Scientist: How does a nanobody grip a surface where greasy leucines and a methionine lie beside a tyrosine and a mix of acidic and basic side chains? That is the problem at this site on an actinomycete pyridine nucleotide-disulphide oxidoreductase dimerisation domain-containing protein.

The target sequence is: MFTTPELGRVGLSETEALHAGYGIRIATMPVSAIPRARTVGQLDGAWKAVVERGTDRILGAALHGRGSSEVIAVIHMAMLGDVPYQQLRDAVITHPTMAEGLQLLFSDAFLAP

The starting nanobody is: QVQLVETGGGSVQAGDSLTLSCAASERISSVNRLGWYRQVPGKEREPVAALIIRTGATNYADSVEGRFTISRDNAKNTMYLRMSSLKPEDTAVYYCAAHEVDPYFGLFAYWGQGTQVTVSS

Here is the predicted structure of the unmutated complex.
Amino acid sequence: MFTTPELGRVGLSETEALHAGYGIRIATMPVSAIPRARTVGQLDGAWKAVVERGTDRILGAALHGRGSSEVIAVIHMAMLGDVPYQQLRDAVITHPTMAEGLQLLFSDAFLAP
Amino acid sequence: QVQLVETGGGSVQAGDSLTLSCAASERISSVNRLGWYRQVPGKEREPVAALIIRTGATNYADSVEGRFTISRDNAKNTMYLRMSSLKPEDTAVYYCAAHEVDPYFGLFAYWGQGTQVTVSS
């Protein structure tokens, strides 16, 4: 049985951030990279985040895939608290969860220079 | 809607000090971060200094740390950037910005029109 993956969105898209004049870095990761998604076999989707150069703050994110409507709340709270992306990258998030994928998303593997 | 107006730009010599002001048209109580950015033509706008409203914490670009100070006066709805030991590399258009994180719509950014700072050697 096939279902449409959840979508969670917050903040600015890449295009919106560029139009506003920000210097940005883009993180993009397939959901299949997340251990929990592999365990439950729900591999469809991708996560994307926009990070401001120089401040390392998250300007926005779009998460497609299992659990994205819940995981986006973590990013939303990080933005409200003015938390740099490194704190999500370096956090010890419960394993296995979909939210654990935020550590991977903001790693050097998926956050472009 | 918040409108921001920068003043205090001008031409100075290397080693001089200059203070920029950014006046807000309305109370900025919903804003979570205030900042100064600068832009040289043909380059991305770069962050220079930021002030976190809730905590009062400040942070600075490496290139200006120790020389620039961001501050605010809540009674006047005004933010400041005191720039000391200015260098020709600090020549740019300076913009003030206010960032508001809305629980339903995400991030809003408000920008001033910019003020030119020119530092001669």

Colleague: Every structure and binding effect here comes from computation, not measurement. Numbering runs sequentially along each chain, with no antibody scheme. At the start, the nanobody's CDR3 covers the target's hydrophobic residues, while CDR1 and part of the framework meet its charged ones.

Scientist: What does Asp102Glu/Ala109His, in CDR3, do?

Colleague: Predicted affinity decreases. The original Asp102 only grazes target His76, and Ala109 only grazes target Tyr22. Both replacements are larger, so crowding is possible, but the mutant has no reliable pose and the mutations cannot be judged separately.

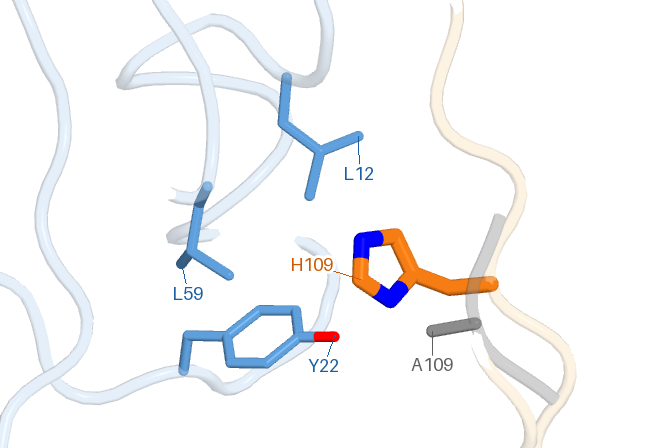
Ala109His near target Leu12, Tyr22 and Leu59, with the old side chain gray, the new one orange and target residues blue. Throughout, dashed lines are the polar contacts of just the one model drawn; the discussion ignores those that don't recur across predictions.

Scientist: And Leu107Trp, further along that loop from position 102?

Colleague: It is predicted to bind more weakly. Leu107 rests against target Leu12 and Leu59, a natural match of aliphatic side chains. A broad, rigid indole may not fit that patch, though the mutant's placement is too uncertain to tell.

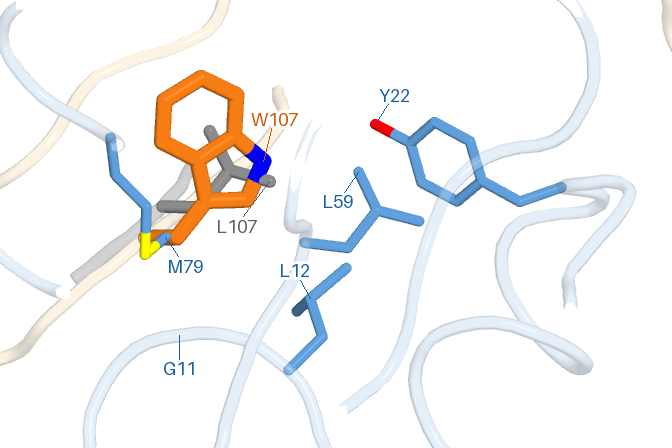
Leu107Trp with target Gly11, Leu12, Tyr22, Leu59 and Met79.

Scientist: What about Arg33Tyr/Leu107Phe, spanning CDR1 and CDR3?

Colleague: The modelled interaction gets weaker. Arg33 forms salt bridges with target Glu52 and Asp82, which neutral tyrosine cannot do, and phenylalanine puts a ring where leucine meets the target's leucines. Either could be costly, and no dependable pose emerges.

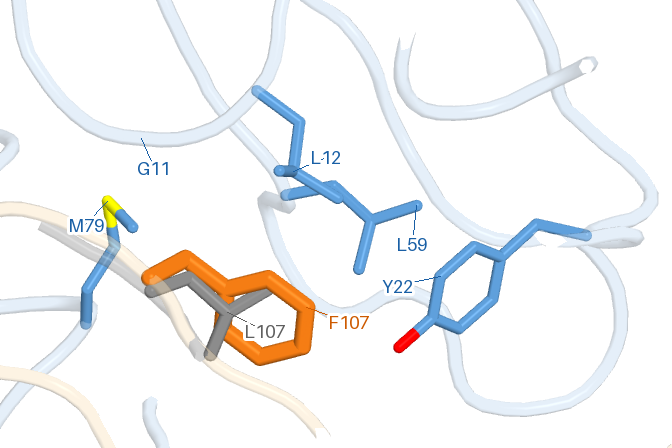
Leu107Phe, with the mutant overlaid on the earlier pose, near target Leu12, Leu59 and Met79.

Scientist: How does Arg33Ser fare alone?

Colleague: It is predicted to destabilize the complex. Serine removes a positive charge near target Arg57, but also gives up the pairing with Glu52 and Asp82. With no trustworthy pose, I can only infer that the attraction outweighs the repulsion.

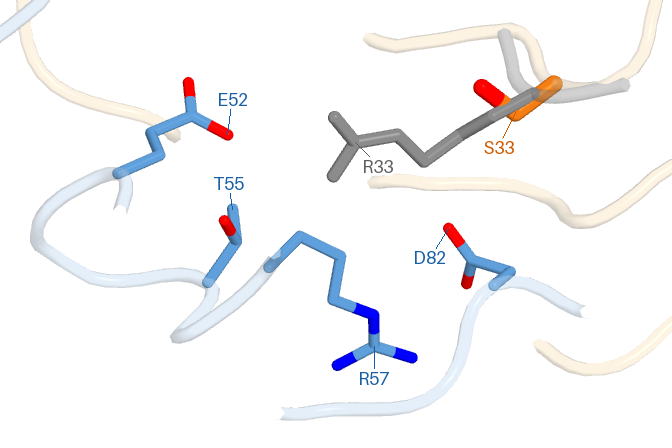
Arg33Ser, with the mutant overlaid on the earlier pose, beside target Glu52, Thr55, Arg57 and Asp82.

Scientist: Back in CDR3, what happens with Asp102Leu/Ala109Asn?

Colleague: Predicted affinity falls. An acid near target His76 becomes hydrophobic, and a methyl group near Tyr22 becomes a polar amide. The original contacts are slight and the new ones uncertain, so they do not explain the loss.

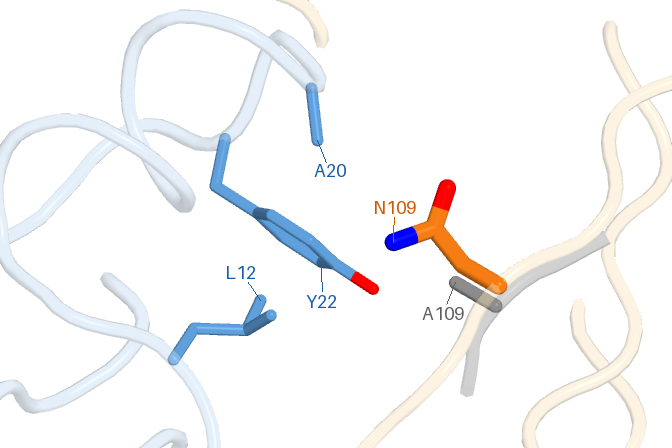
Ala109Asn near target Leu12, Ala20 and Tyr22.

Scientist: And Asn59Phe, in CDR2?

Colleague: The modelled interaction is essentially unchanged. Asn59 just brushes target Arg57, whereas phenylalanine lies against Thr55. That added packing brings no clear benefit, so the starting sequence remains the working design.

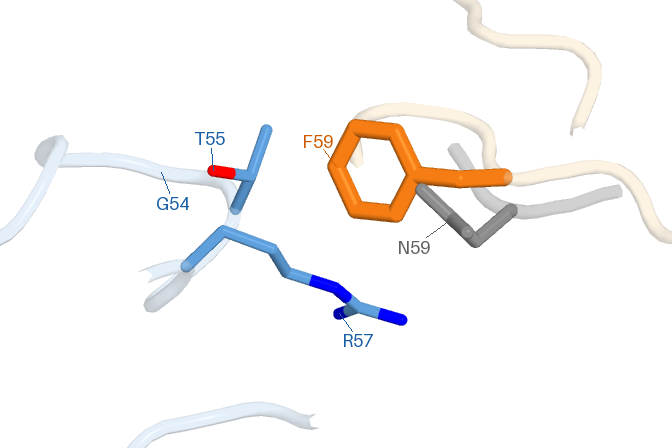
Asn59Phe with target Gly54, Thr55 and Arg57.

Scientist: What comes of Asn32Gly/Asp102Leu, in CDR1 and CDR3?

Colleague: This mutant is predicted to bind more weakly. Asn32 lightly touches target Met79, Leu80 and Asp82. Glycine removes its side chain, while leucine removes the charge near His76. The pose is unresolved, and neither mutation can be singled out.

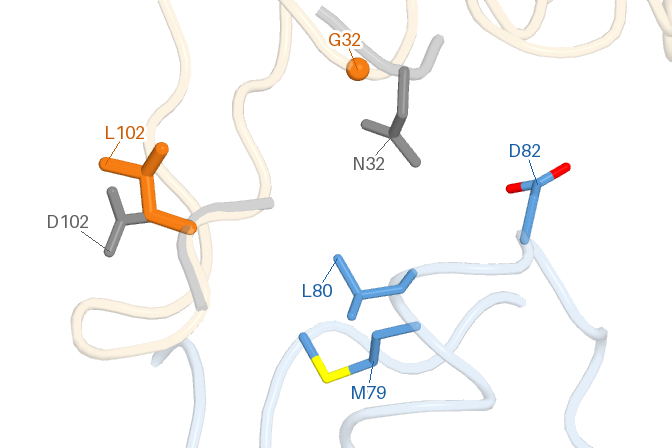
Asn32Gly/Asp102Leu, shown with target Met79, Leu80 and Asp82.

Scientist: How about Ile52Leu, in CDR2?

Colleague: Predicted affinity stays about level. The nanobody's Ile52 sits against target Asp82, and leucine does the same. This contact seems indifferent to where the side chain branches. The working design keeps isoleucine.

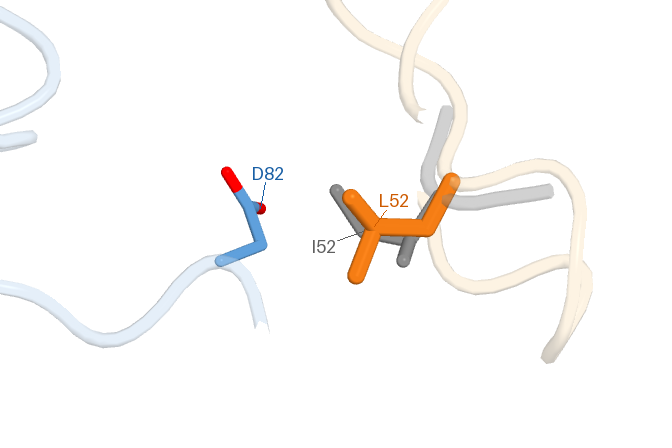
Ile52Leu beside target Asp82.

Scientist: And the reverse swap in CDR3, Leu107Ile?

Colleague: The modelled interaction weakens. Leucine's fit against target Leu12 and Leu59 gives way to an uncertain pose. Isoleucine is equally large and similarly greasy but branches nearer the backbone, which suggests that shape matters here.

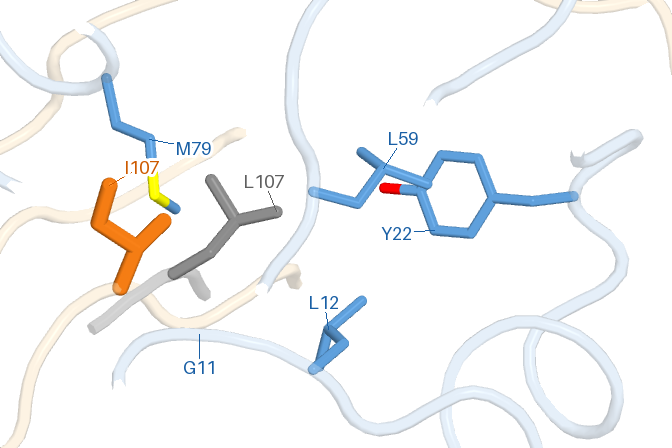
Leu107Ile with target Gly11, Leu12, Tyr22, Leu59 and Met79.

Scientist: What does Val101Trp/Leu107Ile do, with both in CDR3?

Colleague: It is predicted to destabilize the complex. Val101 nestles against target Met79 and Leu80, where tryptophan would need much more room. But no pose is convincing, and Leu107Ile lowers predicted affinity alone, so tryptophan's share is unknown.

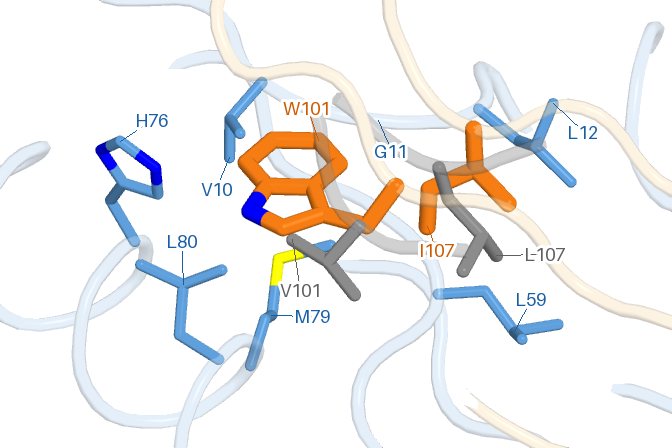
Val101Trp/Leu107Ile near target Leu12, Leu59, His76, Met79 and Leu80.

Scientist: What about Phe105Gly, in the same loop?

Colleague: Predicted affinity increases greatly. Phe105 has no stable contact with the target, whereas Gly105 makes a backbone-to-backbone hydrogen bond with target Gly11. Glycine's small size and flexibility probably let the loop approach closely.

Elsewhere, the nanobody's Asn32 gains a hydrogen bond to the backbone of target Leu80, and Arg33 is no longer close to target Arg57, although framework Glu44 loses its contact with target Gly23. This mutant becomes the working design.

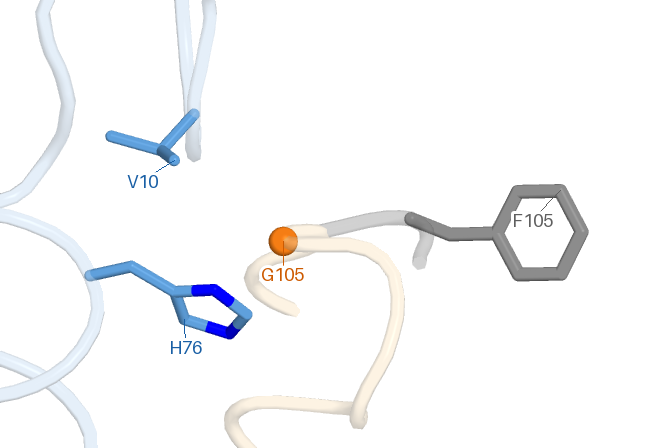
Phe105Gly, with the old binder overlaid on the new pose, near target Val10 and His76.

Scientist: On that background, what does Asn59Gly do in CDR2?

Colleague: The modelled interaction gets weaker. In the working design, Asn59 hydrogen-bonds to target Arg57. Glycine makes no lasting contact, and Arg33 also loses its salt bridge with target Asp82. Since phenylalanine was tolerated earlier, having a side chain here may matter more than having an amide.

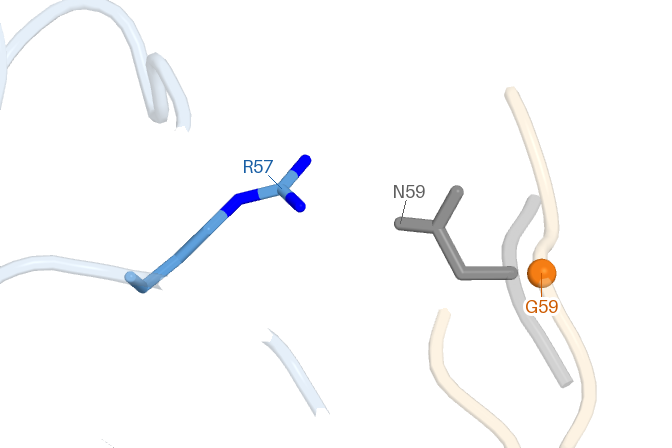
Asn59Gly beside target Arg57.

Scientist: And Gly105Thr, in CDR3?

Colleague: It is predicted to bind far more weakly. The backbone hydrogen bond to target Gly11 disappears, and threonine finds no steady partner. Like phenylalanine, it may prevent the close approach or backbone conformation that glycine allows.

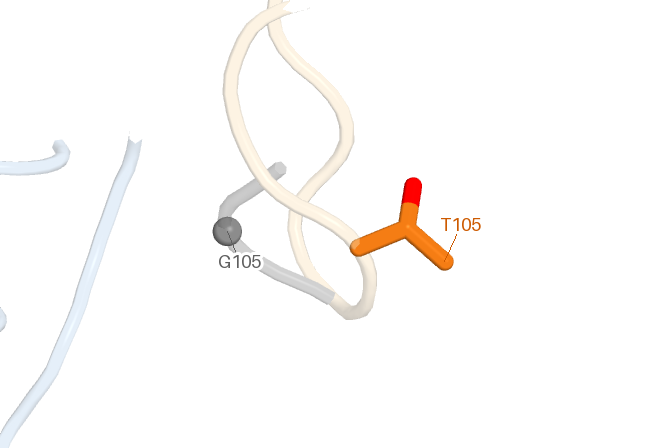
Gly105Thr, with the old binder overlaid on the new pose and no target residue near enough to draw.

Scientist: What happens with the adjacent pair Gly105Val/Gly106Arg?

Colleague: Predicted affinity drops sharply. Gly105 bonds to the backbone of target Gly11, and Gly106 skims that same residue. Adding side chains to both probably stiffens or crowds the turn, but the mutant has no reliable pose, and arginine's own effect is unknown.

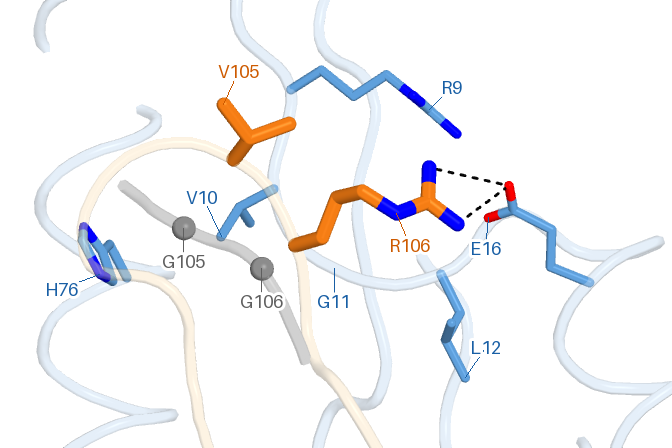
Gly105Val/Gly106Arg near target Arg9, Val10, Gly11, Leu12, Glu16 and His76.

Scientist: How does Leu107Ile behave with glycine at 105?

Colleague: The modelled interaction gets much weaker. Isoleucine still meets target Leu12 and Leu59 and also reaches Gly11 and Met79, while Asn32 loses its hydrogen bond to the target Leu80 backbone. The different branching may shift the nanobody, though the contacts do not fully explain so large a loss. Touching more residues need not mean fitting better.

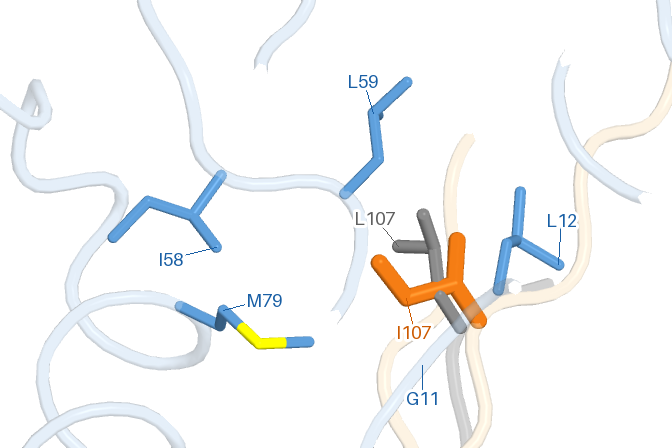
Leu107Ile with target Gly11, Leu12, Ile58, Leu59 and Met79.

Scientist: And Asn32Asp/Gly105Ser, in CDR1 and CDR3?

Colleague: It is predicted to destabilize the complex severely, and the nanobody adopts a different pose. Position 32 trades its bond to the target Leu80 backbone for a salt bridge with Arg57, plus hydrogen bonding and packing with Tyr22. Ser105 loses the bond to Gly11 and has no consistent contact. That echoes threonine at 105, but aspartate may contribute too.

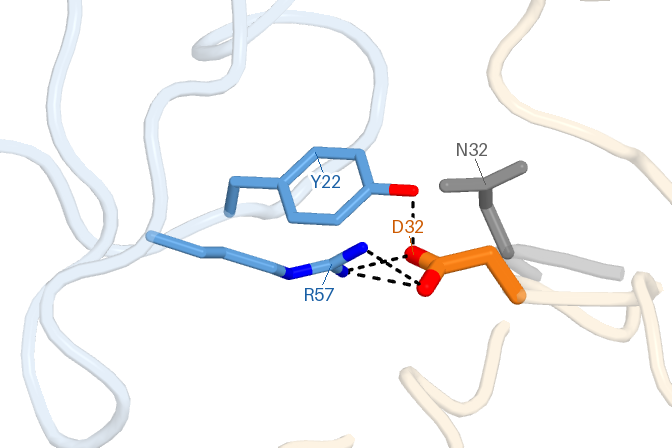
Asn32Asp, with the old binder overlaid on the new pose, near target Tyr22 and Arg57.

Scientist: What about His99Arg/Pro103Ser, both in CDR3?

Colleague: This mutant is predicted to bind much more tightly. His99 hydrogen-bonds to target Tyr22 and packs against it. Arg99 keeps both interactions, adds packing on Leu59 and forms a salt bridge with Glu52. Its long hydrocarbon stem and charged tip suit a spot where greasy and acidic residues adjoin. Ser103, like proline, only grazes target His76.

Meanwhile, Arg33 gives up target Glu52 and again lies near Arg57, and Asn32 loses its bond to Leu80. The contacts point to Arg99, but replacing proline could also relax the loop, so the credit belongs to the pair. Both join the working design.

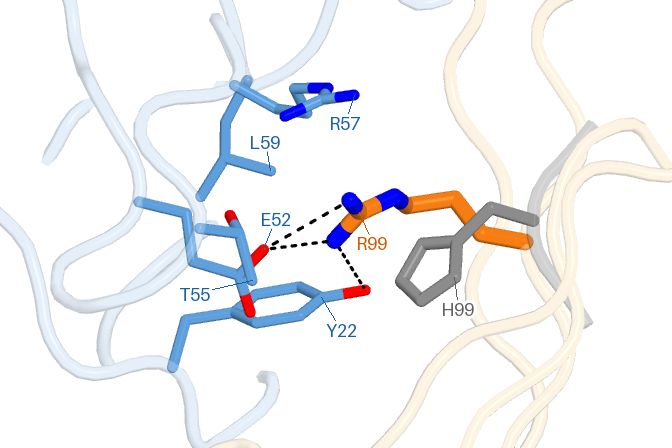
His99Arg with target Tyr22, Glu52, Thr55, Arg57 and Leu59.

Scientist: Which design comes out best overall?

Colleague: The one carrying His99Arg/Pro103Ser/Phe105Gly. It is predicted to bind far more tightly than the start, with a confidently modelled interface.

Its sequence is: QVQLVETGGGSVQAGDSLTLSCAASERISSVNRLGWYRQVPGKEREPVAALIIRTGATNYADSVEGRFTISRDNAKNTMYLRMSSLKPEDTAVYYCAAREVDSYGGLFAYWGQGTQVTVSS

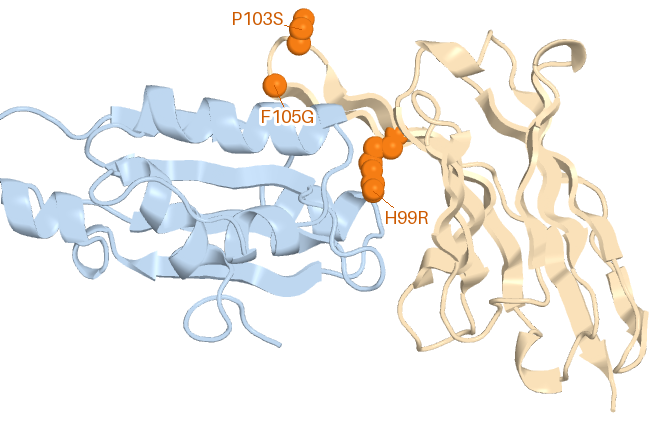
The whole final complex, with the target pale blue, the binder pale orange and the side chains that differ from the start as orange spheres.

Scientist: So what does this target want from a binder?

Colleague: The predictions favor a CDR3 that lies close against it. Glycine at 105 lets the backbone hydrogen-bond to target Gly11 and His76, and the backbone of Asp102 also bonds to His76. Leucine at 107 fits target Leu12 and Leu59, while Val101 covers Met79 and Leu80. Ala109 and framework Trp111 flank target Tyr22, with Trp111 also bonding to the Ala20 backbone.

They also favor positive charge facing the target's acids: Arg99, accompanied by Ser103, pairs with Glu52, and Arg33 pairs with Asp82. The framework adds support, with Tyr37 hydrogen-bonding to target Glu52, Glu44 pairing with Arg53, and Pro47 resting on Gly54 and Thr55. The nanobody's position 52 accepts isoleucine or leucine.

The predictions argue against a side chain at 105, an aromatic or beta-branched residue at 107, losing the charge at 33, and stripping position 59 down to glycine.